# Designing a minibinder against a YHS domain protein

The site on this YHS domain protein from Gammaproteobacteria asks one binder to match two kinds of surface. The target's N-terminal stretch mixes greasy side chains with basic ones, while a patch of strands offers small hydrophobic residues among polar groups and charges of both signs. The chemical problem is to cover the nonpolar parts without burying polar atoms that have no partner. All structures and binding effects described here come from computation, and none has been measured in a laboratory.

Target sequence: MKKRFTLKALFTAVAITASSFSFAGVDTQTDSNDVILAGHDAVAYFTQNKPVLGQAQYTAVHDDAIYRFSSAQNRDAFNANPEKYAPAYGGFCAFGATFGKKFDIDGKAFEIVDGKLYVNKNPEVYKAWKKDIPKHLIEANEQWPSIEFTPSGEL

Starting binder, 86 residues: EIDFRPAKSPEERKILESAYEKMKGIAEIAEKHPIPENIERLLEFNARSFYKFLDEKGPEGAEEFLEGAAGELERIYEELKRRYLQ

Modelled complex:
Amino acid sequence: MKKRFTLKALFTAVAITASSFSFAGVDTQTDSNDVILAGHDAVAYFTQNKPVLGQAQYTAVHDDAIYRFSSAQNRDAFNANPEKYAPAYGGFCAFGATFGKKFDIDGKAFEIVDGKLYVNKNPEVYKAWKKDIPKHLIEANEQWPSIEFTPSGEL
Amino acid sequence: EIDFRPAKSPEERKILESAYEKMKGIAEIAEKHPIPENIERLLEFNARSFYKFLDEKGPEGAEEFLEGAAGELERIYEELKRRYLQ
Repeated sequence: MKKRFTLKALFTAVAITASSFSFAGVDTQTDSNDVILAGHDAVAYFTQNKPVLGQAQYTAVHDDAIYRFSSAQNRDAFNANPEKYAPAYGGFCAFGATFGKKFDIDGKAFEIVDGKLYVNKNPEVYKAWKKDIPKHLIEANEQWPSIEFTPSGEL
Repeated sequence: EIDFRPAKSPEERKILESAYEKMKGIAEIAEKHPIPENIERLLEFNARSFYKFLDEKGPEGAEEFLEGAAGELERIYEELKRRYLQ
């Protein structure tokens, strides 16, 4: 049953949000706001080739994750083609996916391969993954279908 | 009429009225039609963030938030209009 949404209820309910429960996915990121990429701008990885933190006022939703952007322009570019900028493997560590695992990431380690964004737990893991990206992608793509809908805490 | 939390100053009242103006079209649709869950989640995030900016940075910070969020709120309104009001 879908709940009717009212503006009054929405803004009044903000006073409750500090304590009632967590909206973070079961083990994707512990962020209570369901924000993907550790708050980094998904478009900026492509246009600036570096990790850029997003801002709370520039957001969009895609596949039940909240994306934050560093500008309105990047938010609008994402909304025009979300699949172009969305990370592989649900935004979990690409190296972890090679082993059938879902690890959180810090947003600072990334690579774009054939137009697709991949992220790693951290720069140290990225360094290891980078040694043979084609092999790791093949292995991750074999594993991902079997773990895609499994909470990371059960893997 | 939409009631936000009580304003603590004239400056706060002005920004709450500005927030109302940006949200009123969405609210009118939402009173008569269900809001898709992904849109509802984003609107809840925006509400929490608006009050956080207001509490932490005052009315100027809340205005900064609204200016940044206005484009997505407009996109949401046009989407809901297309879905329900044709």

In the starting model, the binder's opening loop and helix 1 meet the N-terminal stretch, helix 3 lies near target A56, Q57, A60 and N79, and helix 2 reaches both regions. Each candidate is made from, and compared with, the baseline, meaning the best design so far.

Candidate 1. E44→A shortens a helix 2 glutamate that rests against target L10. Predicted affinity rises, and the substitution enters the baseline. A44 makes no lasting contact with the target, and binder E31 loses its backbone hydrogen bond to target R4. Since no new contact accounts for the gain, it may come from removing a carboxylate that is costly to hold beside a leucine.

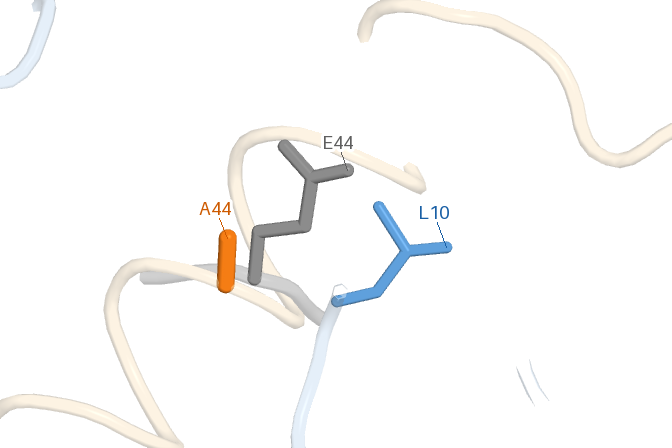
E44→A near target L10, with the old side chain in gray, the new one in orange and target residues in blue. These views use one predicted model apiece and draw its polar contacts as dashes; the text goes by what most predictions agree on, which may be fewer bonds.

Candidate 2. E28→D + L42→V + A47→G trims three side chains. E28 in helix 1 has no stable target partner, while in helix 2, L42 covers target A60, V61 and I66, and A47 grazes target L10. The candidate ranks far lower and is dropped. It has no reliable modelled placement on the target. Valine may be too short for the strand patch, and glycine may loosen the helix, but their effects cannot be separated.

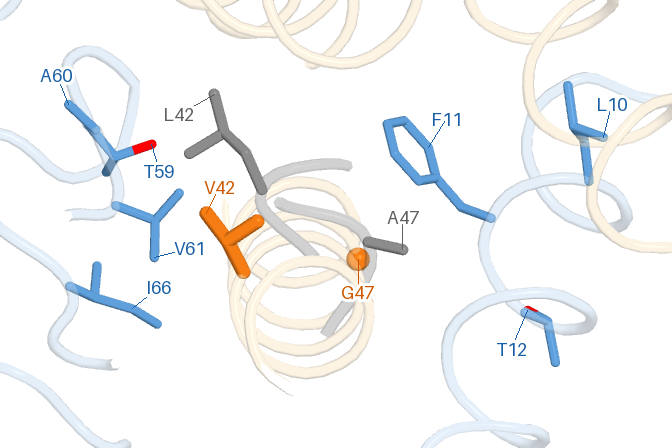
L42→V and A47→G, with target L10, F11, T12, T59, A60, V61 and I66.

Candidate 3. N38→D turns an amide into an acid at a helix 2 position that touches target V61. The calculation disfavors it, so asparagine stays. D38 still reaches V61 but sits close to target D64, making repulsion between like charges the likely cause. Binder A27 also loses contact with target L7, and binder F45 with target N33.

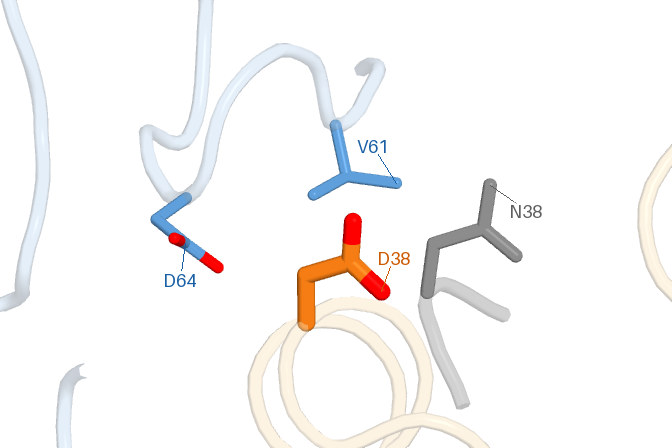
N38→D beside target V61 and D64.

Candidate 4. A27→S + E40→D + Y51→F spans helices 1 and 2. In the baseline, A27 lies against target L7, E40 has no persistent contact, and Y51 leans on target T12 and A13. Predicted affinity falls, and none of the three is kept. S27 skims target L10, A13 and V14, D40 touches target A18 and hydrogen-bonds to its backbone, and F51 meets target K8, F11 and T12. These rearranged contacts neither explain the decline nor single out a substitution.

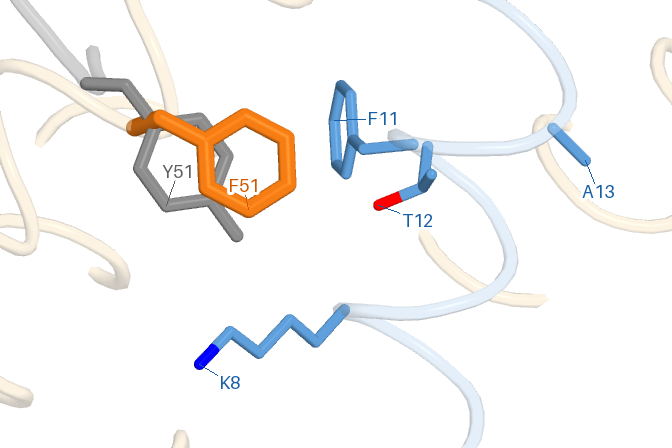
Y51→F with target K8, F11, T12 and A13.

Candidate 5. R75→E reverses the charge of a binder helix 3 residue that lies against target N79. This is predicted to be severely damaging, and the baseline stands. No dependable complex emerges. Glutamate may lack the reach and hydrogen-bond donors that arginine offers here, and nearby target D76 could repel it.

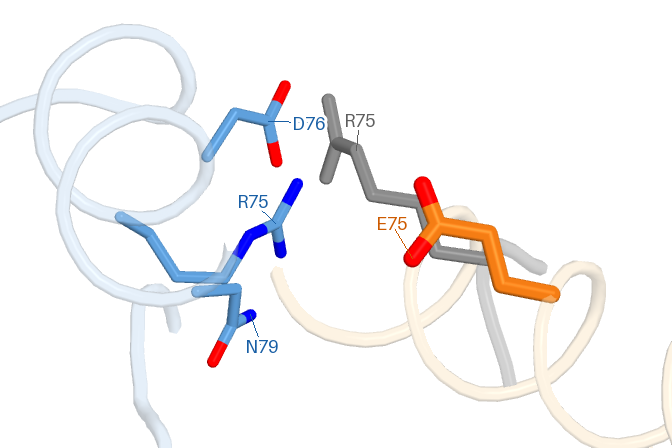
Binder R75→E with target R75, D76 and N79.

Candidate 6. M23→K places a charge in helix 1 where methionine contacts target F11. Predicted affinity falls sharply, so methionine is retained. The model cannot place this binder with confidence. Although the two side chains are similar in length, lysine probably pays heavily to shed water in hydrophobic surroundings.

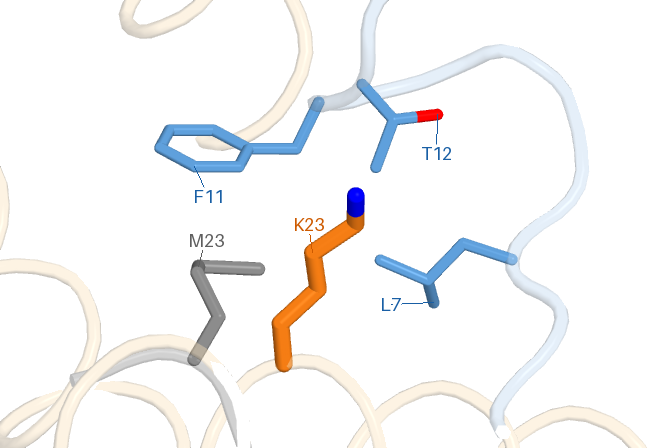
M23→K, overlaid on the baseline pose, near target L7, F11 and T12.

Candidate 7. Y51→Q replaces the helix 2 ring that rests on target T12 and A13 with a flexible amide. It ranks far below the baseline and is set aside. With the bound arrangement uncertain, there are no new contacts to interpret. The ring may help hold the target's N-terminal helix in this particular pose, which need not make it a requirement in every design.

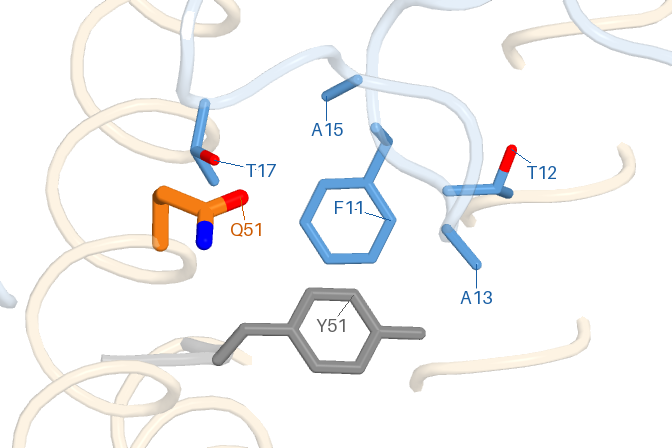
Y51→Q, superimposed on the baseline pose, with target F11, T12, A13, A15 and T17.

Candidate 8. E72→A removes a helix 3 side chain that touches target T59, A60 and R75 and hydrogen-bonds to target N79. The calculation strongly disfavors the change, and glutamate remains. No convincing binding mode is found, plausibly because alanine gives up both the polar bond and much of the contact surface.

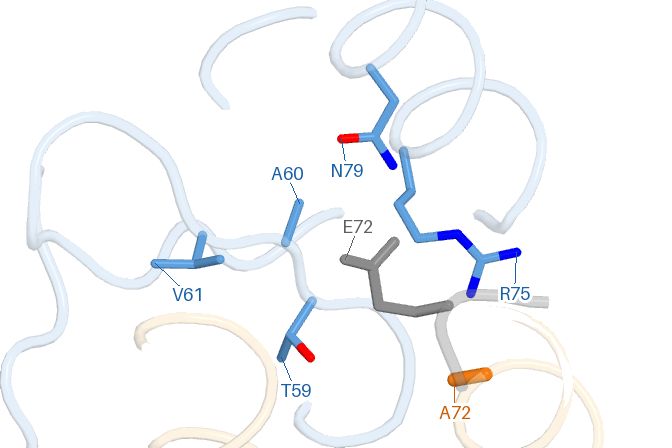
E72→A, laid onto the baseline pose, with target T59, A60, V61, R75 and N79.

Candidate 9. L43→N makes a helix 2 position polar where leucine only brushes target L10. The candidate ranks much lower and is discarded. Its position on the target is unresolved, and so light a contact hardly explains the loss. Leucine may instead support the binder's own fold, a job poorly suited to asparagine, which is also a weak helix former.

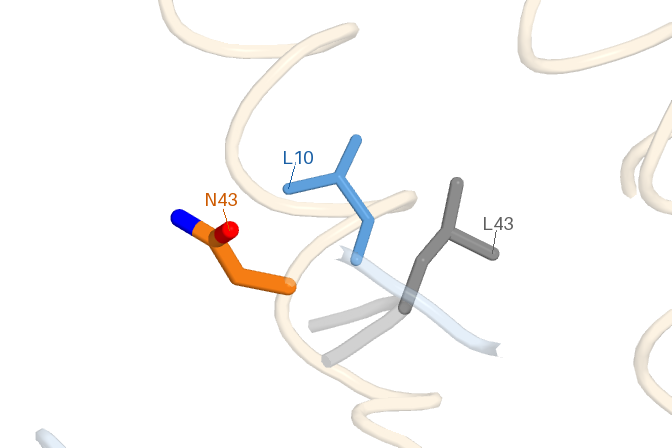
L43→N, overlaid on the baseline pose, beside target L10.

Candidate 10. E31→H + E40→I + E72→D alters a glutamate in each helix. E31 lightly touches target R4, F5 and T6, E40 has no regular partner, and E72 contacts target T59, A60 and R75 while bonding to target N79. Predicted affinity falls steeply, leaving the baseline unchanged. There is no trustworthy pose to inspect. Aspartate at binder position 72 may be too short despite keeping the charge, though either accompanying substitution could contribute.

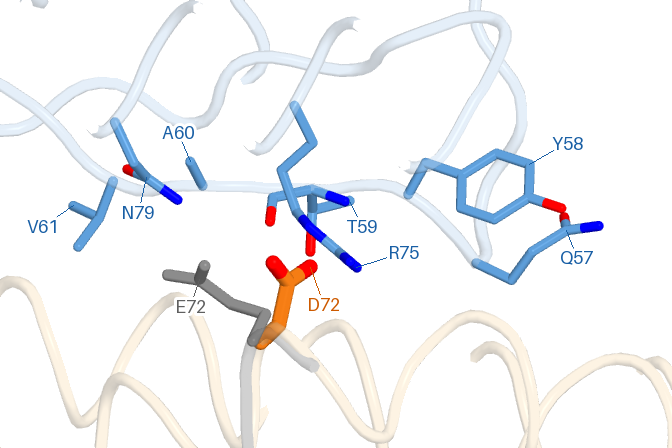
E72→D, placed on the baseline pose, with target Q57 through V61, R75 and N79.

Candidate 11. L42→W enlarges the helix 2 residue that sits over target A60, V61 and I66. It is favored by the calculation and becomes the baseline. W42 keeps contact with V61 and I66 and adds a hydrogen bond to target T59. The indole probably suits this patch by combining a broad nonpolar face with an NH donor. The pose also shifts, so the benefit may be spread more widely: binder Y20 meets target L10, binder L43 meets target V14, and binder Y51 bonds to the backbone of target K8. Binder A27 leaves target L7, and binder E72 leaves target R75.

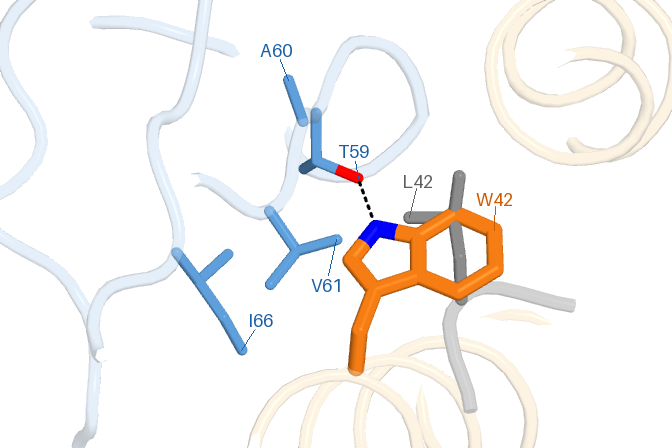
L42→W with target T59, A60, V61 and I66.

Candidate 12. E72→Y puts a ring in helix 3 where glutamate now touches target T59 and A60 and hydrogen-bonds to both target N79 and the backbone of target V61. The substitution is predicted to be highly damaging and is not adopted. The model settles on no clear complex. Tyrosine is probably too bulky, and its hydroxyl is unlikely to reproduce the bonding of a carboxylate.

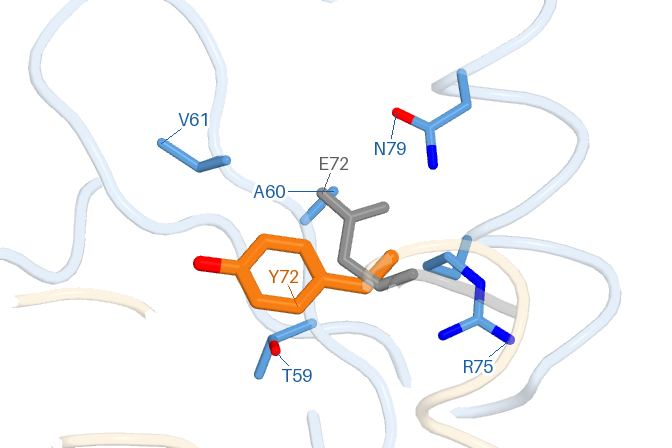
E72→Y, superimposed on the baseline pose, with target T59, A60, V61, R75 and N79.

Candidate 13. R75→M gives binder helix 3 a long, neutral side chain in place of an arginine that now hydrogen-bonds to target N79 and the backbone of target V61. It ranks far lower, and arginine is kept. Docking is again uncertain. Because methionine and glutamate both fare poorly, loss of the guanidinium group is a likelier common cause than repulsion alone.

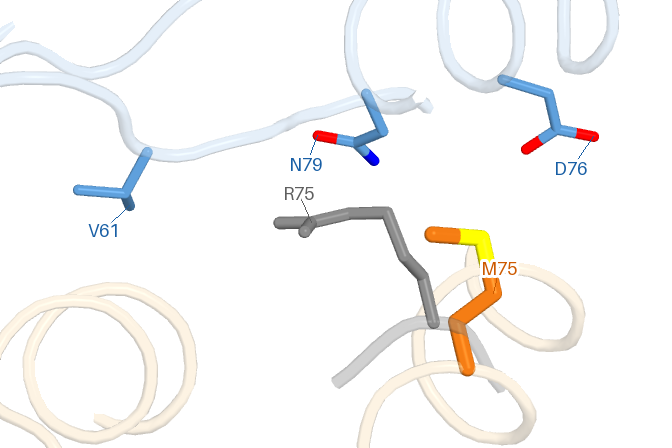
Binder R75→M near target V61, D76 and N79.

Candidate 14. I2→L + E72→L + R75→M combines a conservative swap in the opening loop, where I2 touches target L7, with nonpolar replacements for both helix 3 residues that bond to target V61 and N79. The set is strongly disfavored by the calculation and goes no further. No credible pose results. The missing polar bonds would be reason enough, given the result for R75→M alone, so the effect of I2→L remains unknown.

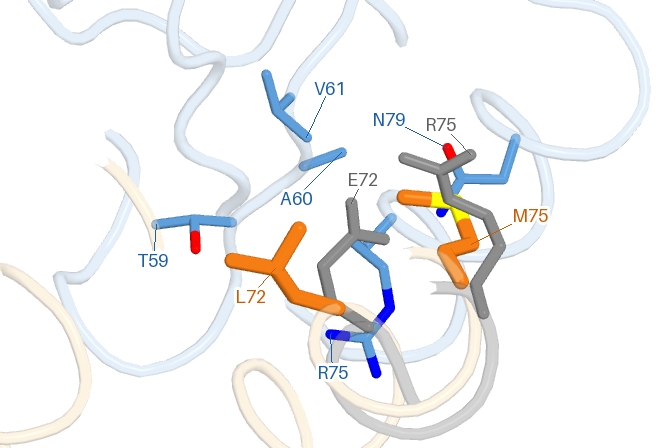
Binder E72→L and R75→M, overlaid on the baseline pose, with target T59, A60, V61, R75 and N79.

Candidate 15. N46→M replaces a helix 2 amide that makes only glancing contact with target F11 and T59. The change is predicted to be advantageous and joins A44 and W42 in the baseline. M46 settles against target F11. A flexible, nonpolar side chain likely fits that ring better, and methionine's greater preference for helices may also help.

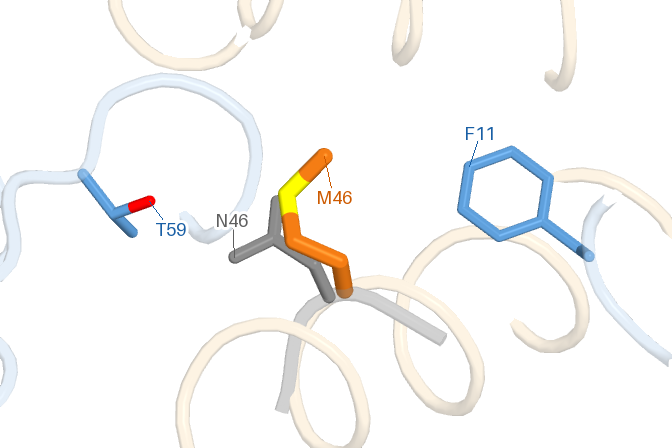
N46→M with target F11 and T59.

Candidate 16. N38→I + F45→Y + Y51→E changes three positions along helix 2. N38 touches target V61 and bonds to the backbone of target D63. F45 contacts target V35, A56, T59, I66 and R68. Y51 lies on target K8 and F11, with hydrogen bonds to the K8 backbone and target T12. The candidate ranks higher, and all three substitutions are carried forward. I38 now nestles among target D34, V61, D64 and A65. Y45 touches target N33, V35 and I66 and hydrogen-bonds to target R68, while E51 has no steady partner. In the shifted pose, binder P6, M46 and R48 gain contacts with target K2, T59 and N33, respectively. Binder Y20 and M23 lose target L10 and F11, and binder R41 loses its salt bridge to target D64. A better fit to the strands and adjoining loops may outweigh these losses and make the ring at binder position 51 dispensable, but no single substitution can be credited.

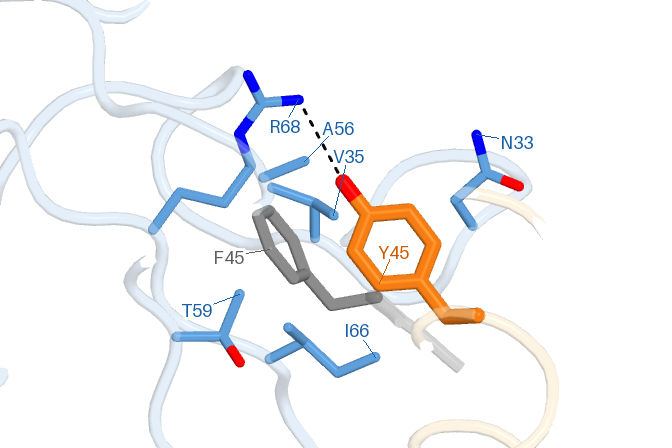
F45→Y, with the previous binder laid onto the new pose, among target N33, V35, A56, T59, I66 and R68.

Candidate 16 is the best design overall, carrying N38→I + L42→W + E44→A + F45→Y + N46→M + Y51→E. It ranks far higher than the starting binder, and its interface is modelled with confidence.

Final binder: EIDFRPAKSPEERKILESAYEKMKGIAEIAEKHPIPEIIERWLAYMARSFEKFLDEKGPEGAEEFLEGAAGELERIYEELKRRYLQ

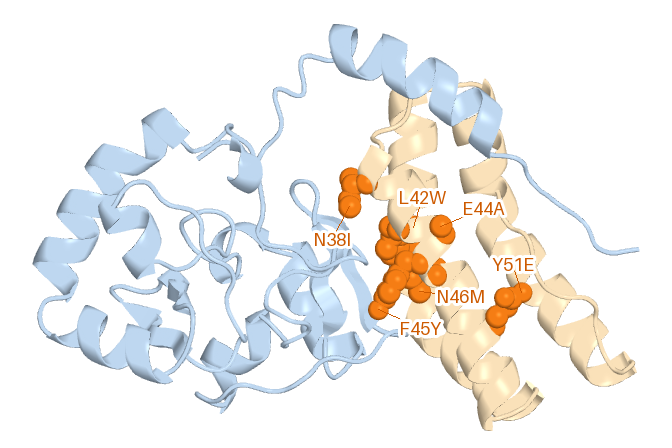
The whole final complex, with the target in pale blue, the binder in pale orange and side chains that differ from the start as orange spheres.

The predictions favor a binder whose helix 2 covers target V61 and I66 while supplying hydrogen bonds around them. Tryptophan at binder position 42, methionine at 46 and alanine in place of glutamate at 44 each have support from a single substitution. Isoleucine at 38 and tyrosine at 45 are supported only as a set with glutamate at 51. On helix 3, the calculations favor keeping the long, charged binder residues E72 and R75, both bonded to target N79 and the backbone of target V61. Contacts with the target's N-terminal stretch vary between models and are a less certain guide. In the final complex they come mostly from the binder's opening loop, where E1 and D3 form salt bridges with target R4.

The predictions argue against an acid at binder position 38 beside target D64, against lysine at 23 or asparagine at 43, and against exchanging the ring at 51 for glutamine on its own. Above all, they favor substantial hydrophobic side chains over the strand patch, with the polar pair at binder positions 72 and 75 left intact.